Refining a minibinder for a bacterial target

The target is a bacterial pyrroline-5-carboxylate reductase catalytic N-terminal domain-containing protein.

Target sequence: MLKEKIGFIGAGSMGSALIRSILEKRLVSSKNIWVCDKIPEKLSSFSERGVNTSVKIKPMIKGVDIIFIAIKPQDISEVLENLKNKIRSSQLIVSIVAGITTSYIKQKLSLEIPVVRVMPNSPALIGEGISAISPSGGTNIENIEIVKEILGTAGEIIEVPEELQDAVTGLSGSGPAYIYTLLEGLVEGE

Starting minibinder: MSSKESRKFKKQRQKQQIKLLIYLHELFKNAKTDDEKDEVLELAEENRPILNDEATDAFIELMSKN

Structure prediction before any mutation:
């Protein structure tokens, strides 16, 4: 069981699936997980399982070692602004936000923090997917191995140069897997 | 083919497609002349049926910046 504390920003389809995979595999204790989403209804099932929940991200930031950003691309600027000046370089960011580069995240935070960019595909929702991961420059091996361990609960991992991530996303033929997952959420949620 | 077998086949194909993109990327970065770079872009075009249009266009656009 990992000792690291993990915060999730976003409890949409992919964020929720990753949290469920972590809990099902008993990789991290529920007390060591935070989930943040502005929609309170997305948090209740996790709160019932002993996960720390909040509609705001600020209470989570200093309590975790690893921050997963699992939101829609249009929300990224607001989320990064809320992280700025509160997040520390000793923490690790894992981003599954389509089209958002590690350099963009580092620049918006004005901080040299390790960032791992991840693009899961649709089958990752059922643990049979492939995640293409791209660590930012200077990310140490221990952080990369922790990300692989977490994402490995949801499928296979292939490390790719970050500049190839958009081409890799194109293999789906309909856009990033995150966007496909969002469309499924809209059909069910609406 | 069962749903499980179909997902396994698609996963294997996606792995090979990703590896092909990585290989083409390495060829382009190791190319020393504009002619060698053009040959890699031509190879990417030849592999369009394997990669699809979107992935091939994105790769070529990326490499054209370099």
């Amino acid at each position: 069981m990992l000792k690291e504390k993990i915060g999730f920003i976003g409890a949409g389809s992919m964020g929720s699936a990753l949290i469920r995979s972590i809990l099902e595999k008993r990789l991290v204790s529920s007390k060591n997980i935070w989930v943040c989403d502005k929609i309170p209804e997305k948090l209740s099932s996790f709160s019932e399982r002993g996960v720390n929940t909040s509609v705001k991200i600020k209470p989570m930031i200093k309590g975790v070692d690893i921050i997963f950003i699992a939101i829609k691309p249009q929300d990224i600027s607001e989320v990064l602004e809320n992280l700025k000046n509160k997040i520390r370089s000793s923490q690790l960011i894992v981003s599954i936000v389509a089209g958002i580069t590690t350099s963009y995240i580092k620049q918006k935070l004005s901080l040299e923090i390790p960032v791992v960019r991840v693009m899961p595909n649709s089958p990752a929702l059922i643990g049979e997917g492939i995640s293409a991961i791209s660590p930012s420059g200077g990310t140490n091996i221990e952080n990369i191995e922790i990300v692989k361990e977490i994402l490995g609960t949801a499928g296979e991992i292939i490390e790719v140069p970050e500049e190839l991530q958009d081409a890799v996303t194109g293999l789906s033929g309909s856009g990033p897997a995150y966007i496909y997952t969002l469309l499924e959420g809209l059909v069910e949620g609406e | 083919m069962s749903s499980k077998e179909s997902r396994k086949f698609k996963k294997q194909r996606q792995k090979q497609q990703i590896k092909l993109l990585i290989y083409l990327h390495e060829l382009f970065k190791n190319a020393k002349t504009d002619d060698e770079k053009d040959e890699v872009l031509e190879l990417a075009e030849e592999n369009r049926p394997i990669l699809n249009d979107e992935a091939t266009d994105a790769f070529i656009e990326l490499m054209s910046k370099n």

Every structure and binding outcome here comes from computation, not measurement.

What happens when L21V shortens a leucine in the binder's first helix?

Prediction: Predicted binding is weaker, so the starting design remains the baseline, the design each round builds on. L21 nestles against the target's nonpolar A167, V168 and L171. Valine may be too short to fill that patch, though the variant has no reliable modelled pose to confirm it.

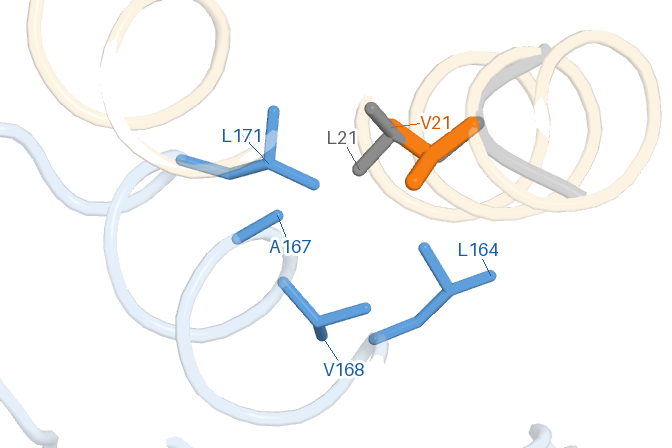
L21V beside target A167, V168 and L171, with the old side chain gray, the new one orange and target residues blue. The close-ups each come from a single predicted structure, whose polar contacts are dashed; the description keeps to bonds found in a majority of the models.

How does the binder take a positive charge next door, with I22R?

Prediction: The predicted loss is large, and isoleucine stays. I22 rests against target V160, where a long, charged arginine is probably a poor match. This variant cannot be placed on the target with confidence either.

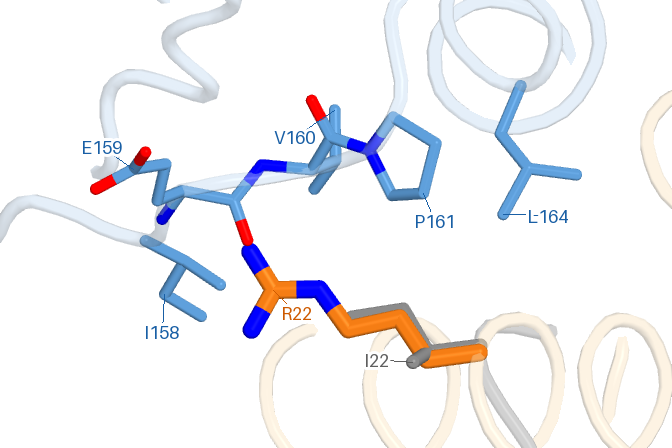
I22R near target I158, V160 and L164.

What about K15A in the first helix together with L51F in the second?

Prediction: Predicted affinity is about the same, and neither replacement is kept. Alanine gives up K15's salt bridge to target E156 and only grazes I130 and I158, while phenylalanine turns a faint contact with target L171 into a fuller one. The effects may cancel, or both may be small.

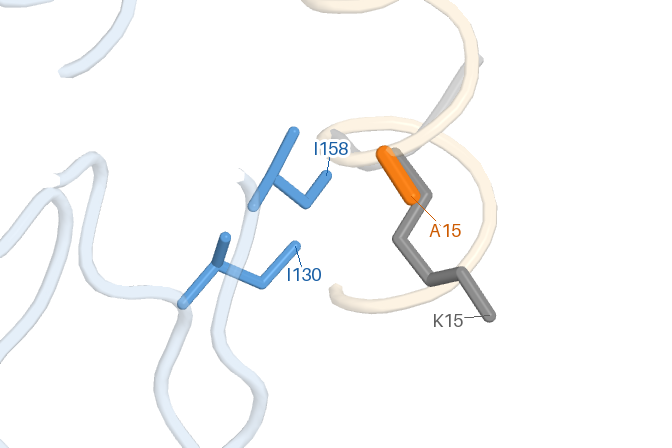
K15A beside target I130 and I158.

What comes of pairing N52G, in the loop before the third helix, with N66Q at the binder's tail?

Prediction: Predicted binding is much stronger, and this becomes the baseline. Glycine loses N52's hydrogen bond to the backbone of target G170, while Q66 begins to brush target E163. Elsewhere, binder R7 shifts from target I126 to L125, and binder K11 reaches G129. These contacts hardly explain so large a gain. Glycine might let the loop turn more easily, but neither replacement is tested alone.

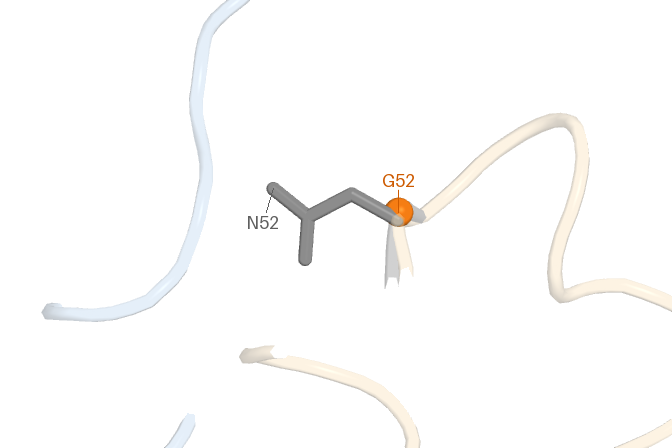
N52G in the binder's loop, with no target residue close enough to show.

Does Q14T, a shorter polar residue in the first helix, make a difference?

Prediction: Predicted binding holds level, so Q14 stays. Its hydrogen bond to target N121 gives way to threonine's contact with I130. Binder K11 gains a salt bridge to target E128, but the recent contacts with L125 and G129 disappear, apparently an even trade.

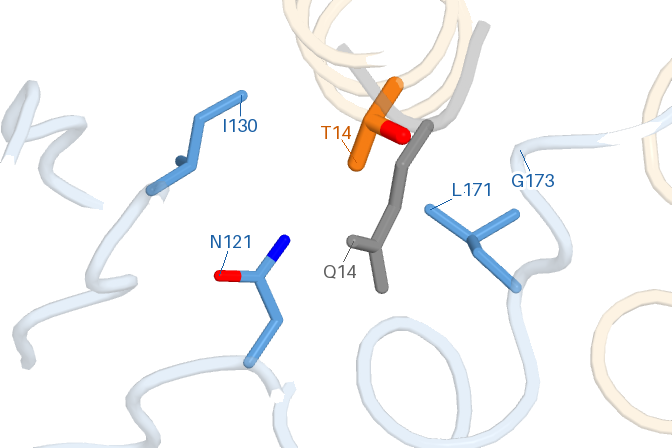
Q14T among target N121, I130 and L171.

Suppose a round combines L51V in the second helix with Q66E at the tail?

Prediction: The pair is predicted to diminish binding and is dropped. Valine meets target L171 more fully than leucine does, but E66 puts a negative charge near target E163, and binder R7 loses L125. Repulsion is a plausible cause, though the two replacements cannot be separated.

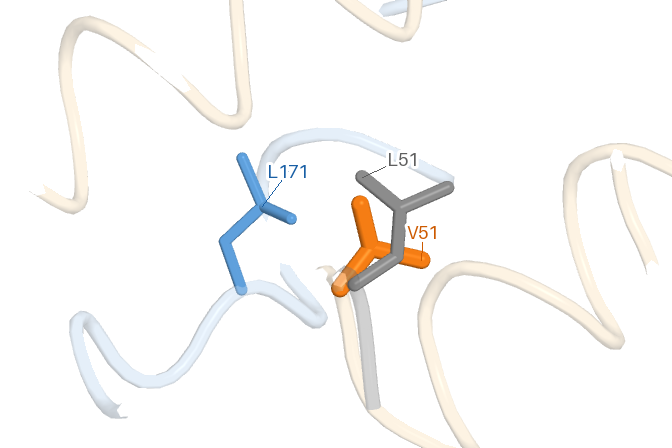
L51V next to target L171.

What does trimming one carbon from the first helix with I18V do?

Prediction: Predicted affinity is lower, and the baseline keeps I18. Isoleucine lies against target I158 and V168, whereas valine touches I158 and L171. The longer side chain probably fills this hydrophobic space better, and a new hydrogen bond from binder Q17 to the backbone of target S172 does not appear to compensate.

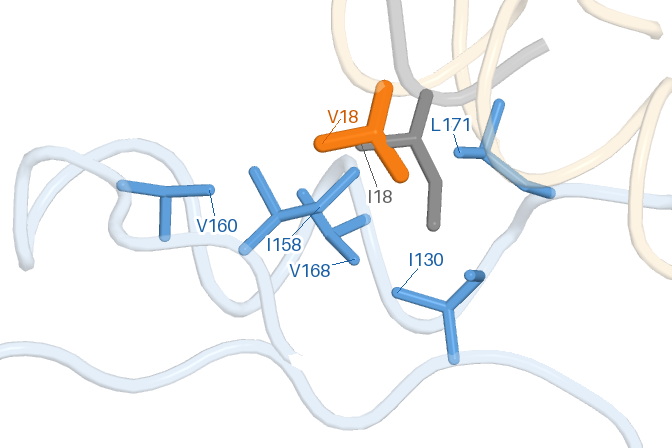
I18V among target I158, V168 and L171.

How does R7L, which removes a charge early in the first helix, fare?

Prediction: There is little change in predicted binding, and R7 remains. Arginine leans on target L125 while leucine only skims it, suggesting that this contact contributes little.

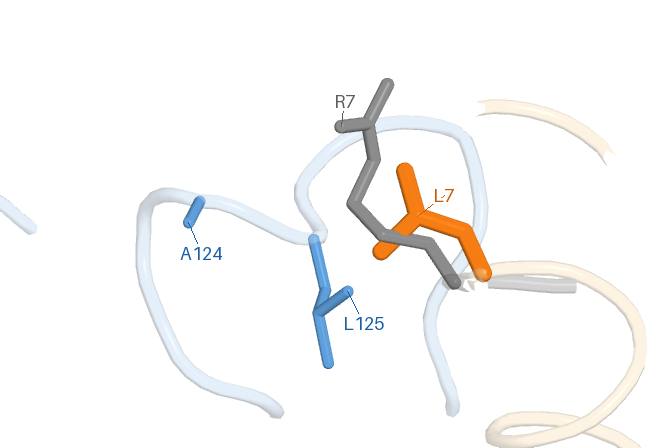
R7L near target A124 and L125.

What if R13K in the first helix comes with F59S in the third?

Prediction: This round brings a predicted loss, so both are discarded. R13 lies along target S174, G175 and Y180, hydrogen bonding to the latter two. Lysine bonds to the backbone of G173, S174 and G175 but lets go of Y180. Serine loses F59's hydrophobic contact with target L164 and scarcely reaches A167, while binder R7 slips off L125. Either replacement could be responsible.

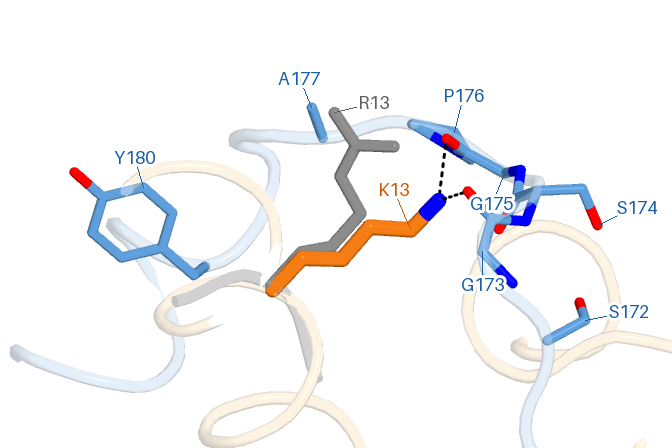
R13K beside target G173, S174, G175 and Y180.

What follows when L62A cuts back a side chain in the third helix?

Prediction: The replacement is predicted to boost binding and joins the baseline. L62 presses against target E163, which alanine only just reaches, but binder M63 now meets E163 and binder A58 meets D166. Removing a bulky nonpolar group from this acidic edge may let the helix settle more comfortably.

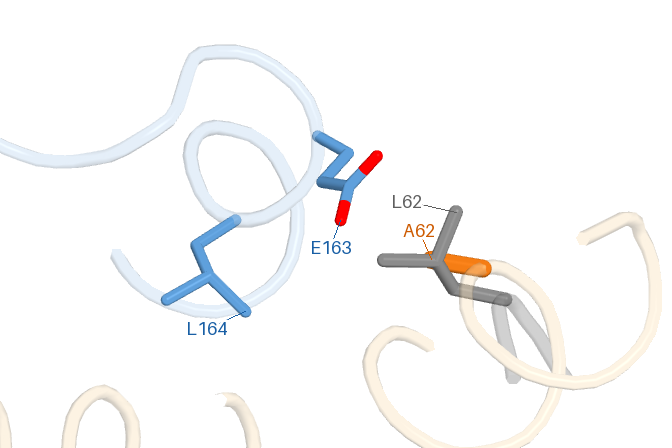
L62A near target E163 and L164.

How do Q17K and Y23M, both in the first helix, compare with that baseline?

Prediction: Predicted binding is weaker, and neither is carried forward. Lysine retains Q17's contact with target L171, position 23 makes no lasting contact either way, and binder Q14 picks up target I130. The contacts leave the loss unexplained.

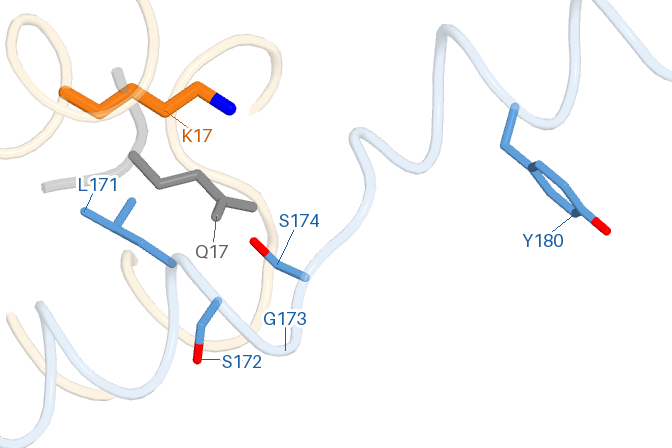
Q17K near target L171, S172 and Y180.

What if I18V returns, this time with F59Y in the third helix?

Prediction: The pair has lower predicted affinity and is set aside. Position 18 still touches target I158 and V168, and tyrosine keeps phenylalanine's contact with L164. Since I18V alone is a predicted loss, a looser fit there could suffice, leaving the effect of tyrosine's hydroxyl unknown.

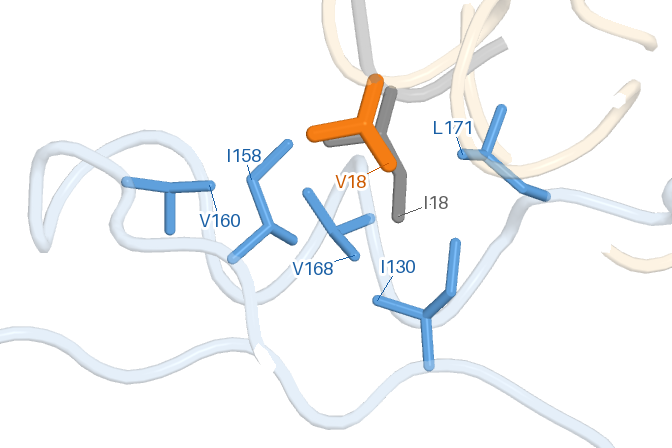
I18V with target I158, V160 and V168.

Does making position 17 nonpolar with Q17L matter?

Prediction: Predicted affinity is essentially unchanged, so glutamine stays. Both side chains sit against target L171, and binder Q14 again gains I130. The amide of Q17 seems dispensable.

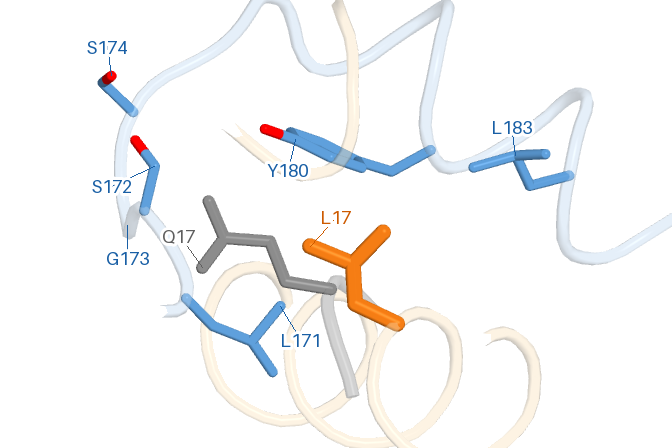
Q17L near target L171, Y180 and L183.

What about E26D, a shorter acid late in the first helix?

Prediction: Predicted binding is much as before, and the baseline stands. Neither acid holds a contact with the target. Binder K29 gains a salt bridge to target E163, without evident benefit.

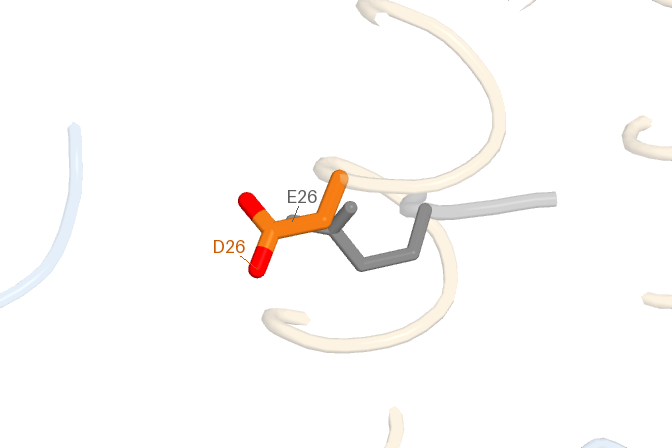
E26D on the binder, with no target residue close enough to show.

And N30A, a turn farther along that helix?

Prediction: There is no clear predicted gain or loss, and N30 is retained. Alanine generally suits helices, but neither residue engages the target here.

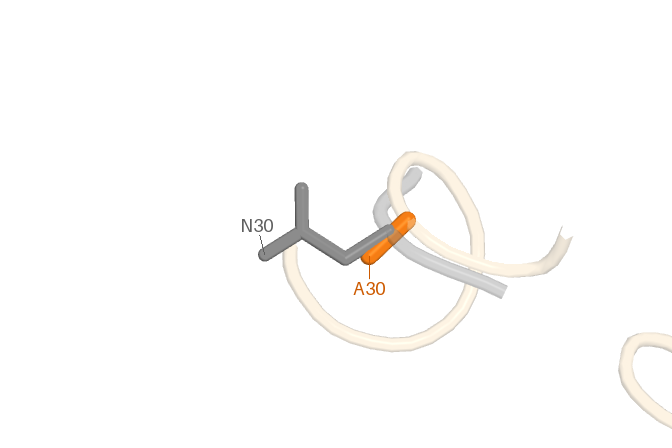
N30A on the binder, with no target residue within drawing range.

What results from L20F in the first helix plus A62E in the third?

Prediction: Predicted affinity stays about level, and the pair is not adopted. L20 only brushes target L183, whereas phenylalanine settles against L183 and V187, and binder K19 also reaches V187. Meanwhile, E62 touches target E163, bringing like charge near it and D166, and binder H25 and M63 lose their packing with E163. Added hydrophobic contact may be offsetting repulsion.

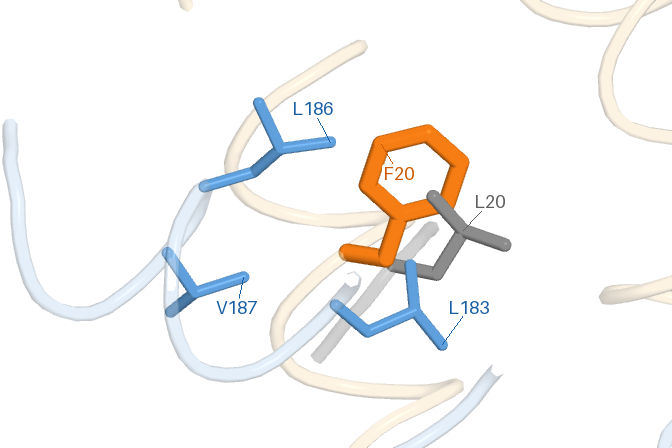
L20F beside target L183, L186 and V187.

The best design overall carries N52G, L62A and N66Q, with a confidently modelled interface and much stronger predicted binding than the start.

Final sequence: MSSKESRKFKKQRQKQQIKLLIYLHELFKNAKTDDEKDEVLELAEENRPILGDEATDAFIEAMSKQ

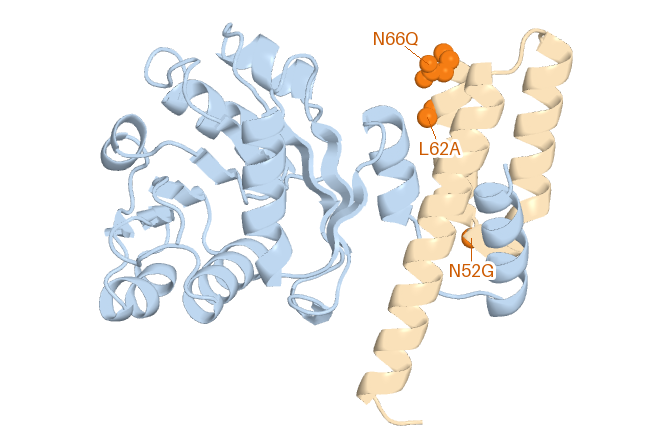
The final complex, with the target pale blue, the binder pale orange and the changed side chains as orange spheres.

The predictions favor a hydrophobic center on the binder's first helix: I18 against target I158 and V168, L21 against A167, V168 and L171, and I22 against V160. Shortening either of the first two to valine weakens predicted binding, and arginine at 22 weakens it greatly. Polar binder residues surround this center in the final model. R7 pairs with target E128, K11 and K15 pair with E156, and R13, Q14 and H25 hydrogen bond to the G173 backbone, N121 and E163, respectively. Positions 7, 14 and 17 each tolerate the single replacement tried.

Toward the binder's other end, the predictions favor small residues along the third helix, with A55 by target G170 and L171, A58 by D166 and A167, and alanine over leucine at 62, while aromatic F59 covers target L164. They also favor G52 and Q66 as a pair. Acids at 62 or 66 call for caution near target E163 and D166, as does losing the ring at 59, although that evidence comes only from paired replacements.